# Substitutions in a minibinder against a bacterial thioesterase

The starting design was an 86-residue minibinder whose three β-strands lay mainly against two loop regions of its target, a bacterial thioesterase.

Target sequence: MSENDWHETKIRVRYKDTDRMGVVYYGNYLTYFEIGRAELMRDLGFPYSAFESDGYSLVVTEANAKYHSNVGYDTLVTVRTKIIDLRLVRVSFKYEIVDEQYGLLVSGYTVHACINSNSKPMRIPPELRKIMEENLLCAGFYE

Starting binder: MSEEEDEKLAEEILKAAVKILKKDPNIELKAARVPVESIGDELFIALKVRYIRKDENGENTPYKREEEYELTREEAKKLLEELKKQ

This is the structural model for those sequences.
């Protein structure tokens, strides 16, 4: 893979996503982060819908967004998502939301903790950790 | 217990484990780490070791091994005490 190991998801900005200024309401960019993250996890073979049956969840404990520019209704944006840090209980994702015409719109990260069905922290399950480690290391990783 | 104390425990375990592993002439140590993560009052700790083992005749086994040991805080403290006595 190239040095840019971003997962990409296309999102068409909908009218309901915009505010009275005609641009995406800033909070909705966090929803775009979530969409990108969910699609990355699905492509890794671990869709979020399967977590409940497997007895765990990844809950957001921290989110950060920096707003560089904005766009309006019907703009096609790309959410870039990658895993940037993998710990025993926590995992972090980095995001960039870009537009072909205006470039970088939003950048940021989220931090997640793995919890069990009793809302107690737990280690990231071994099968999930393995695939996340492989994804995190695939850029330039040797075998 | 503070985050600093947990990190010190991990560092001491790492140093002791590396010292023991380096005593074995049939092991070429490649990496060792003791990740530690605390959330509230709970501690999550592991010892991860990657090495190449030579057979009893001194010939290299051509594969790398990676071992992980999951520990409670109490198990980690006991492990450190045992390692220091060697």
């Amino acid at each position: 893979m190239s040095e840019n190991d971003w997962h990409e998801t296309k999102i068409r900005v909908r009218y309901k996503d915009t505010d009275r200024m005609g641009v995406v309401y800033y909070g909705n960019y966090l929803t775009y982060f979530e969409i990108g993250r969910a699609e990355l996890m699905r492509d890794l073979g671990f869709p979020y819908s399967a977590f409940e049956s497997d007895g765990y969840s990844l809950v957001v404990t921290e989110a950060n967004a920096k707003y560089h520019s904005n766009v309006g209704y019907d703009t096609l944006v790309t959410v870039r998502t990658k895993i940037i840090d993998l710990r025993l209980v926590r995992v972090s994702f980095k995001y960039e939301i870009v537009d072909e015409q205006y470039g970088l719109l939003v950048s940021g990260y989220t931090v997640h903790a793995c919890i069990n069905s009793n809302s107690k922290p737990m280690r990231i399950p071994p099968e999930l950790r393995k695939i996340m480690e492989e994804n995190l290391l695939c850029a330039g990783f040797y075998e | 217990m503070s985050e600093e104390e947990d990190e010190k425990l991990a560092e001491e375990i790492l140093k002791a484990a590396v010292k023991i592993l380096k005593k074995d002439p049939n092991i070429e140590l490649k990496a060792a780490r003791v990740p530690v993560e605390s959330i509230g009052d709970e501690l999550f700790i592991a010892l991860k070791v990657r090495y190449i083992r030579k057979d009893e005749n001194g010939e290299n086994t051509p594969y790398k091994r990676e071992e992980e040991y999951e520990l409670t805080r109490e198990e980690a403290k006991k492990l450190l005490e045992e390692l220091k006595k060697q």

All structures and effects on binding described here were computed, and none was measured. Residues cited with numbers above 86 belong to the target, and the rest to the binder.

On the first strand, Glu37 hydrogen-bonded to the target backbone at Leu88, Val89 and Arg90 and formed a salt bridge with Arg90. Pro35 and Ile39, with Phe44 and Ala46 of the second strand, covered a hydrophobic patch made of Leu88, Val89 and Pro121. On the third strand, Glu70 paired with Arg123. Each step was compared with the reference, the best design up to that point.

## Step 1: leucine in place of Pro35

Pro35 rested on target Leu88. The binder with leucine was predicted to outbind the starting design and became the reference. Leucine kept that contact, and Glu3, in the binder's first helix, gained a salt bridge to Arg87. Leucine probably suited the strand better than conformationally restricted proline.

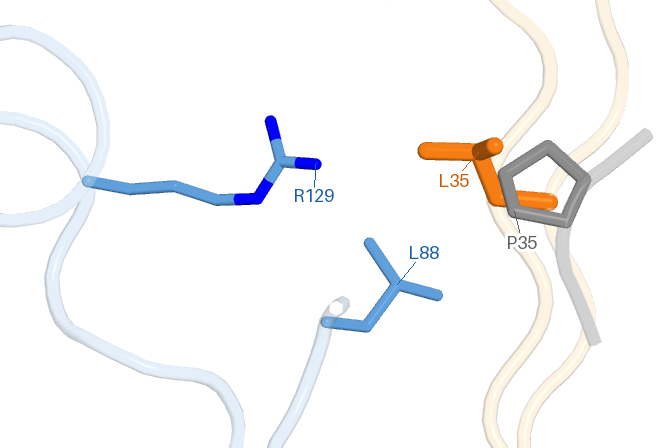
Leucine (orange) in place of Pro35 (gray), with target Leu88 and Arg129 (blue). Here and below, any dashes link polar atoms that lie close in one sampled model; some don't hold up in repeat predictions, and the text doesn't count them.

## Step 2: tyrosine in place of Leu35 and Glu68, isoleucine in place of Glu37

Leu35 touched Leu88, Glu37 held the target backbone, and third-strand Glu68 grazed Leu88 and Arg123. In the model, the combination was strongly unfavorable to binding and was dropped. No reliable pose emerged. Isoleucine cannot supply glutamate's side-chain hydrogen bonds, a plausible cause that was not tested separately.

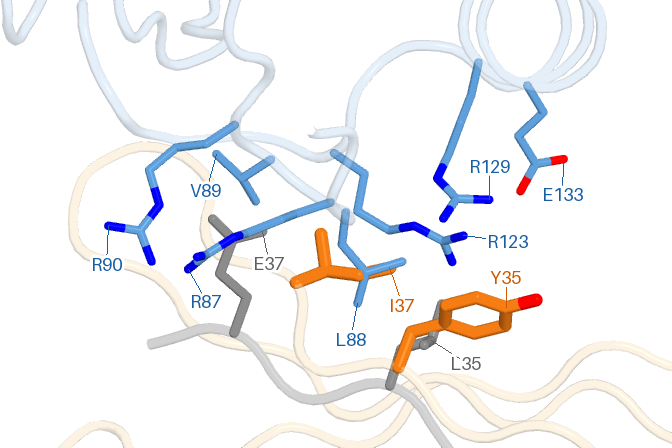
Ile37 and Tyr35 laid onto the earlier pose, with target Arg87 to Arg90, Arg123 and Arg129.

## Step 3: tyrosine in place of Glu68

Glu68 only brushed the target. The computed interaction with the tyrosine variant was essentially unaffected, and the reference stood. Tyr68 lay against Arg123 and hydrogen-bonded to its backbone, while Glu66 paired with the same arginine. Phe44 lost touch with Met122 and Arg123, perhaps cancelling the gain.

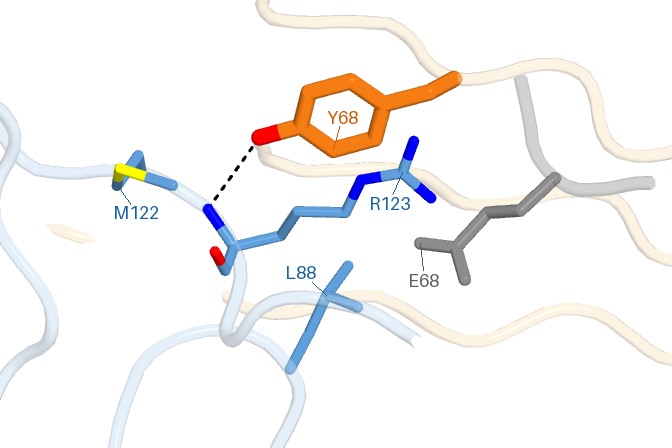
Tyrosine in place of Glu68 near target Leu88, Met122 and Arg123, with the old binder laid onto the new pose.

## Step 4: lysine in place of Ala31, alanine in place of Ser38, tyrosine in place of Glu68

On the first strand, Ala31 had no lasting contact and Ser38 skimmed Arg90; Glu68 was still marginal. Together the substitutions enhanced predicted affinity and were carried forward. Tyr68 behaved as before, Lys31 just reached Glu143, and Ala38 skimmed Arg90. Since tyrosine alone had been neutral, one or both companions presumably mattered, although their faint contacts did not show how.

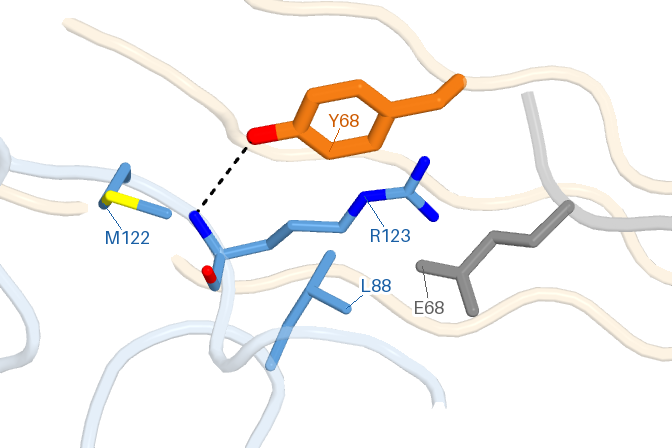
Tyrosine in place of Glu68 beside target Leu88, Met122 and Arg123, with the old binder overlaid on the new pose.

## Step 5: phenylalanine in place of Leu35

Leu35 sat against target Leu88. The binder with phenylalanine underperformed the reference in the prediction and was set aside. The ring still met Leu88, but the bridge from Glu66 to Arg123 disappeared. The bulkier side chain may have shifted the fit.

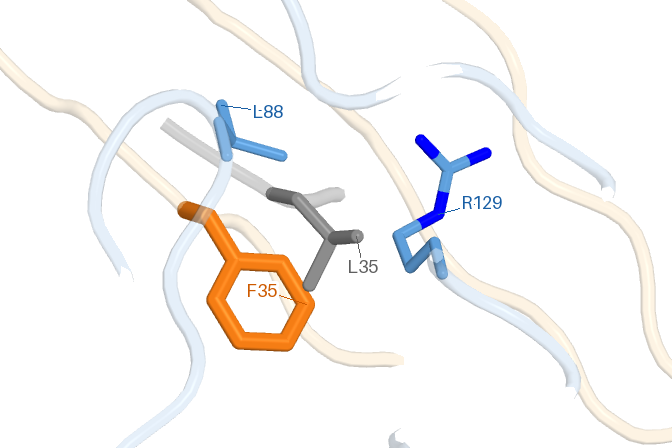
Phenylalanine in place of Leu35, with target Leu88 and Arg129.

## Step 6: lysine in place of Tyr68

Tyr68 both leaned on Arg123 and bonded to its backbone. Placed in the reference, lysine seemed unfavorable to modelled binding and was not kept. It touched Arg123 without that hydrogen bond, and Glu66 lost its salt bridge, although Ile45 gained a backbone bond to Arg123. A positive charge beside arginine was probably costly.

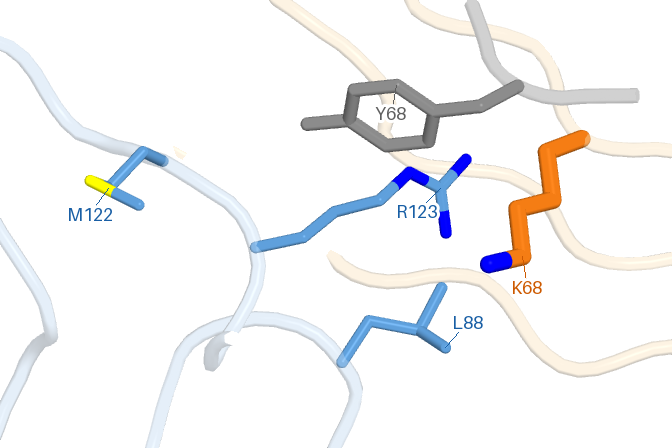
Lysine in place of Tyr68, with target Leu88, Met122 and Arg123.

## Step 7: isoleucine in place of Leu29, valine in place of Arg33, aspartate in place of Glu37

Of these first-strand residues, only Glu37 steadily engaged the target, from Arg87 to Arg90. The predicted interaction suffered, and the reference stayed. Asp37 retained the salt bridge and the backbone bonds to Val89 and Arg90, but not to Leu88. Its effect could not be separated from those of the other substitutions.

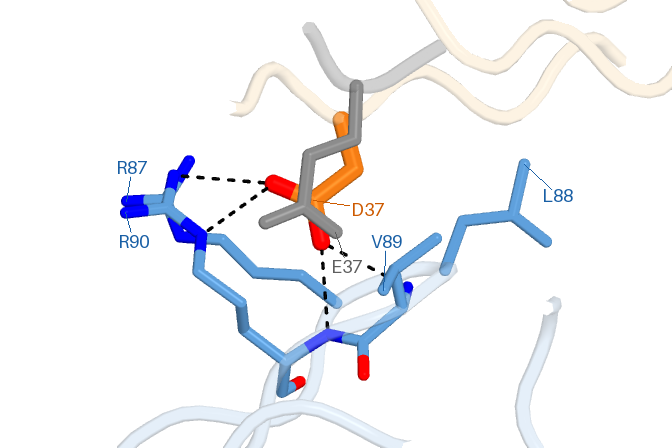
Aspartate in place of Glu37, with target Arg87 to Arg90.

## Step 8: glycine in place of Lys48

Lys48, on the second strand, lay near the similarly charged target Arg129. Glycine seemed to leave predicted affinity intact and was not adopted at this step. It made no lasting contact. Any relief from repulsion may have been offset by glycine's weak preference for strands.

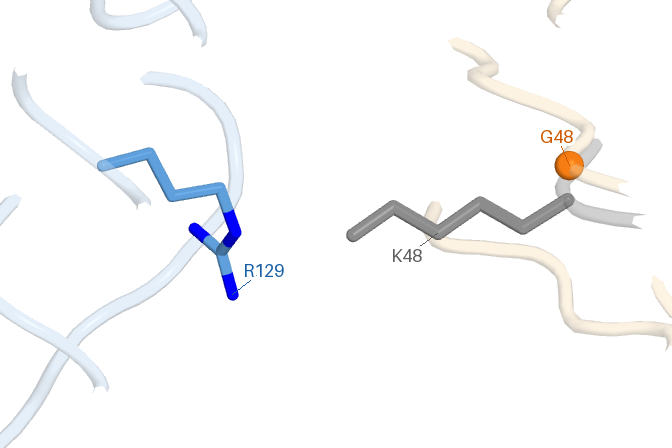
Glycine in place of Lys48, with target Arg129.

## Step 9: lysine in place of Leu35, isoleucine in place of Glu37, tyrosine in place of Phe44

Leu35 and Phe44 covered the hydrophobic patch, and Glu37 bound the adjoining backbone. This binder was predicted to fall far below the reference and was discarded. It could not be placed reliably. The Ile37 shared with step 2 suggested that losing the carboxylate mattered, though added polarity over the patch could also have contributed.

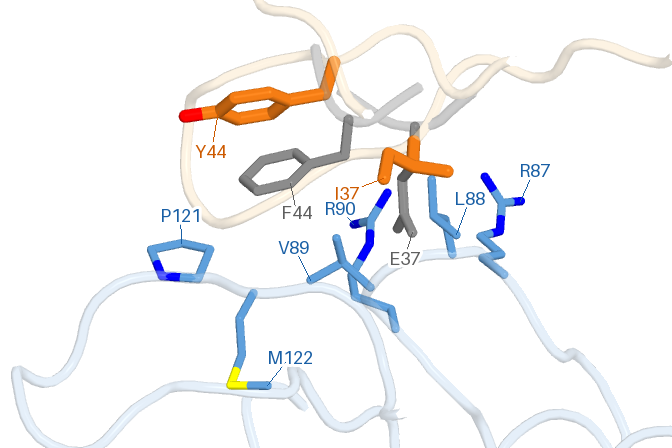
Ile37 and Tyr44 laid onto the earlier pose, with target Arg87 to Arg90, Pro121 and Met122.

## Step 10: aspartate in place of Glu37, isoleucine in place of Leu47, glycine in place of Lys48

Glu37 gripped Leu88 to Arg90, second-strand Leu47 had no steady partner, and Lys48 lay near Arg129. The set was favorable to computed binding and gave the new reference. Asp37 bonded as in step 7, while Ile47 and Gly48 grazed Phe141 in the target's C-terminal tail. Leu35 and Ala46 now met Phe141, and Arg33 bonded to the Gly140 backbone. Recruiting the tail probably helped, but no single substitution could be credited.

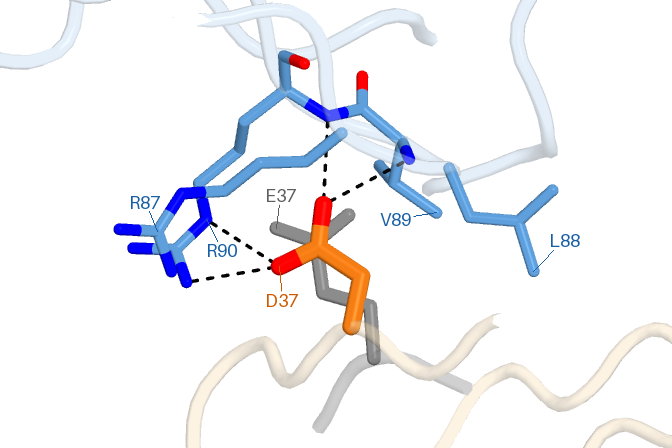
Aspartate in place of Glu37, beside target Arg87, Leu88, Val89 and Arg90.

## Step 11: tyrosine in place of Glu3, threonine in place of Phe44, isoleucine in place of Glu66

Glu3 paired with Arg87, Phe44 covered the hydrophobic patch, and third-strand Glu66 lay against Tyr142. The modelled interaction suffered greatly, and the variant was dropped. No dependable pose remained. Threonine may have been too small to cover the patch, although two acidic groups were also lost.

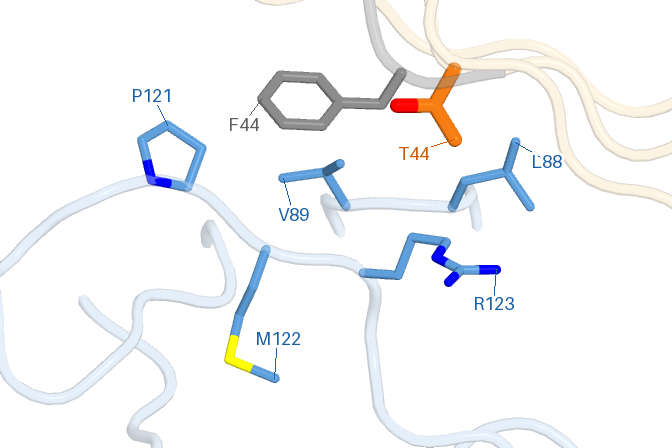
Threonine in place of Phe44, with target Leu88, Val89 and Pro121 to Arg123.

## Step 12: aspartate in place of Glu3, serine in place of Ala38, phenylalanine in place of Tyr68

Glu3 paired with Arg87, Ala38 brushed Arg90, and Tyr68 bonded to Arg123. The substitutions diminished predicted affinity and were not kept. Asp3 preserved the salt bridge and Ser38 gained a backbone bond to Arg90, but Phe68 met Leu88 and Arg123 without a hydrogen bond. Ile39 lost Val89, and some tail contacts vanished. These losses and the missing hydroxyl were plausible contributors.

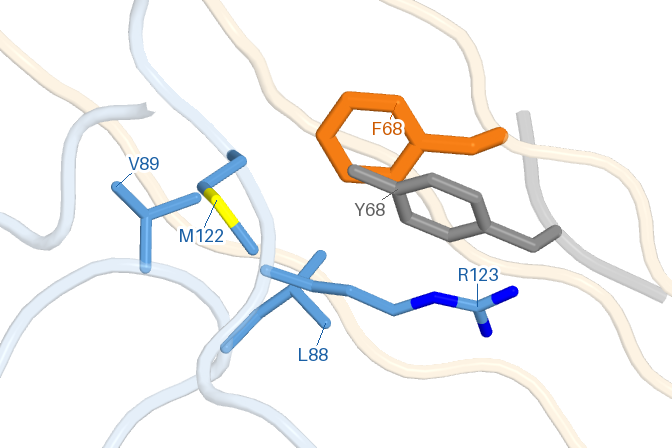
Phenylalanine in place of Tyr68, with target Leu88, Val89, Met122 and Arg123.

## Step 13: asparagine in place of Asp37, glutamate in place of Ile45, lysine in place of Arg50

Asp37 held Val89 and Arg90; on the second strand, Ile45 grazed Leu88 and Arg50 bonded to the Glu143 backbone. The variant was predicted to underperform the reference by a wide margin and was discarded. Its placement was uncertain. Asparagine resembles aspartate but is neutral, which again implicated the charge at position 37 without isolating it.

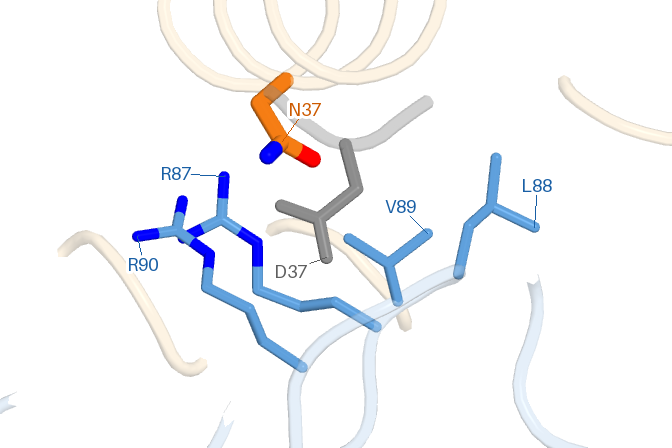
Asparagine in place of Asp37, with target Arg87 to Arg90.

## Step 14: aspartate in place of Glu66

Glu66 rested on target Tyr142. Placed in the reference, aspartate was strongly favorable to predicted binding and was carried forward. The shorter side chain scarcely reached Tyr142, and Asp37 stopped packing against Arg90 while keeping its polar bonds. These contacts did not explain so large a gain.

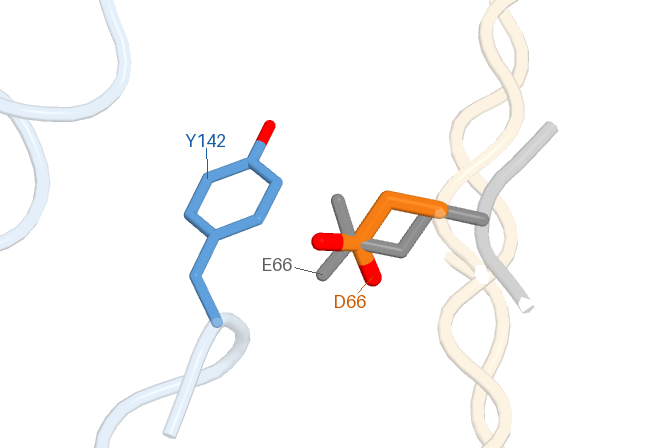
Aspartate in place of Glu66, with target Tyr142.

## Step 15: aspartate in place of Ile39

Ile39 nestled against Val89, Arg90 and Pro121. The computed interaction suffered severely, so isoleucine stayed. The variant found no convincing pose. Burying a charge against valine and proline probably cost more than the nearby arginine could repay.

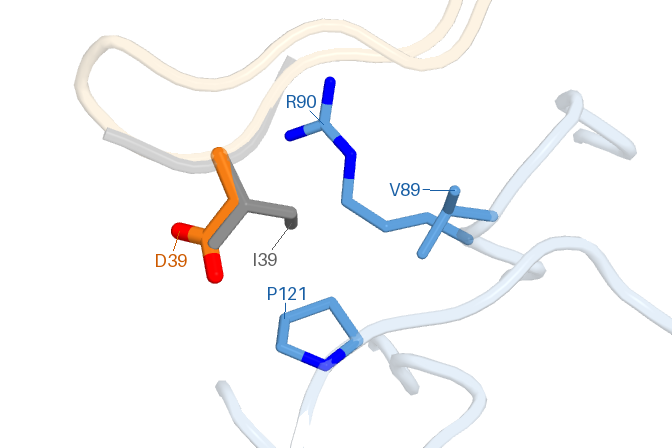
Aspartate in place of Ile39, laid onto the earlier pose, with target Val89, Arg90 and Pro121.

## Step 16: aspartate in place of Glu70

Glu70 by now only skirted Pro121 and Met122. Aspartate sharply diminished predicted affinity and was rejected. Asp70 formed a salt bridge with Arg123, Ile45 and Tyr69 gained backbone bonds to that residue, and Asp37 bonded to Leu88, while Tyr68 lost its bond to Arg123. The contacts did not account for the decline.

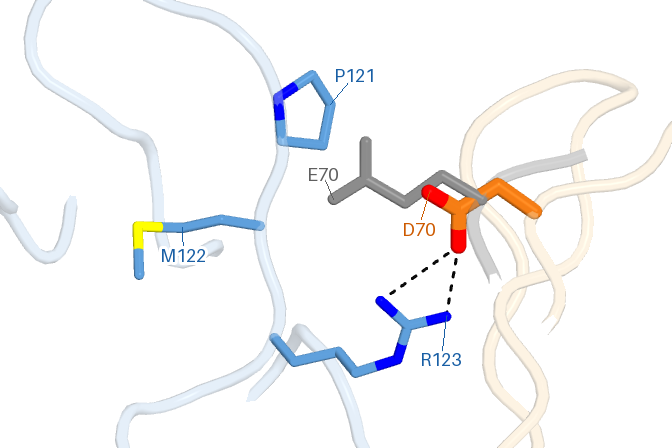
Aspartate in place of Glu70, with target Pro121, Met122 and Arg123.

## The final design and what the target favors

The best design came from step 14 and was predicted to bind far better than the start, with a confidently modelled interface. It carried Lys31, Leu35, Asp37, Ala38, Ile47, Gly48, Asp66 and Tyr68.

Final binder: MSEEEDEKLAEEILKAAVKILKKDPNIELKKARVLVDAIGDELFIAIGVRYIRKDENGENTPYKRDEYYELTREEAKKLLEELKKQ

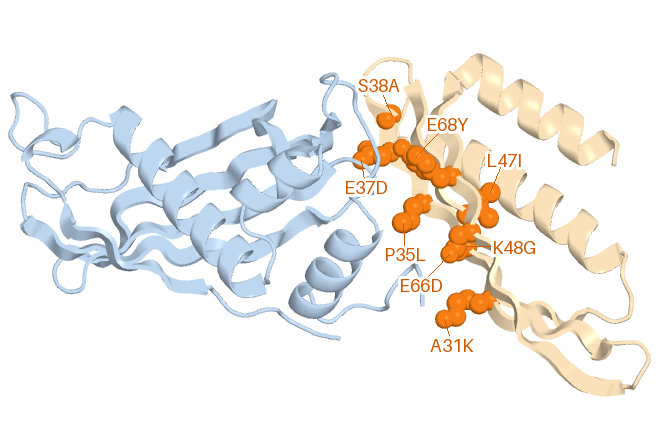
The final complex, with the target pale blue, the binder pale orange and side chains that differ from the start as orange spheres.

The predictions favored a carboxylate at binder position 37, able to accept backbone hydrogen bonds from target Val89 and Arg90 and to pair with the arginine. Every variant lacking it fared far worse, though each carried other substitutions. Around it, the favored designs had hydrophobic side chains (Leu35, Ile39, Phe44 and Ala46) over target Leu88, Val89, Pro121 and Phe141. At the edges, Tyr68 bonded to the Arg123 backbone, and Arg33 and Arg50 held the backbone of the tail.

The preferred acid depended on the site, with aspartate favored at 66 and glutamate at 70. The predictions argued against an acid at 39, a positive charge at 68 and a bulky ring at 35.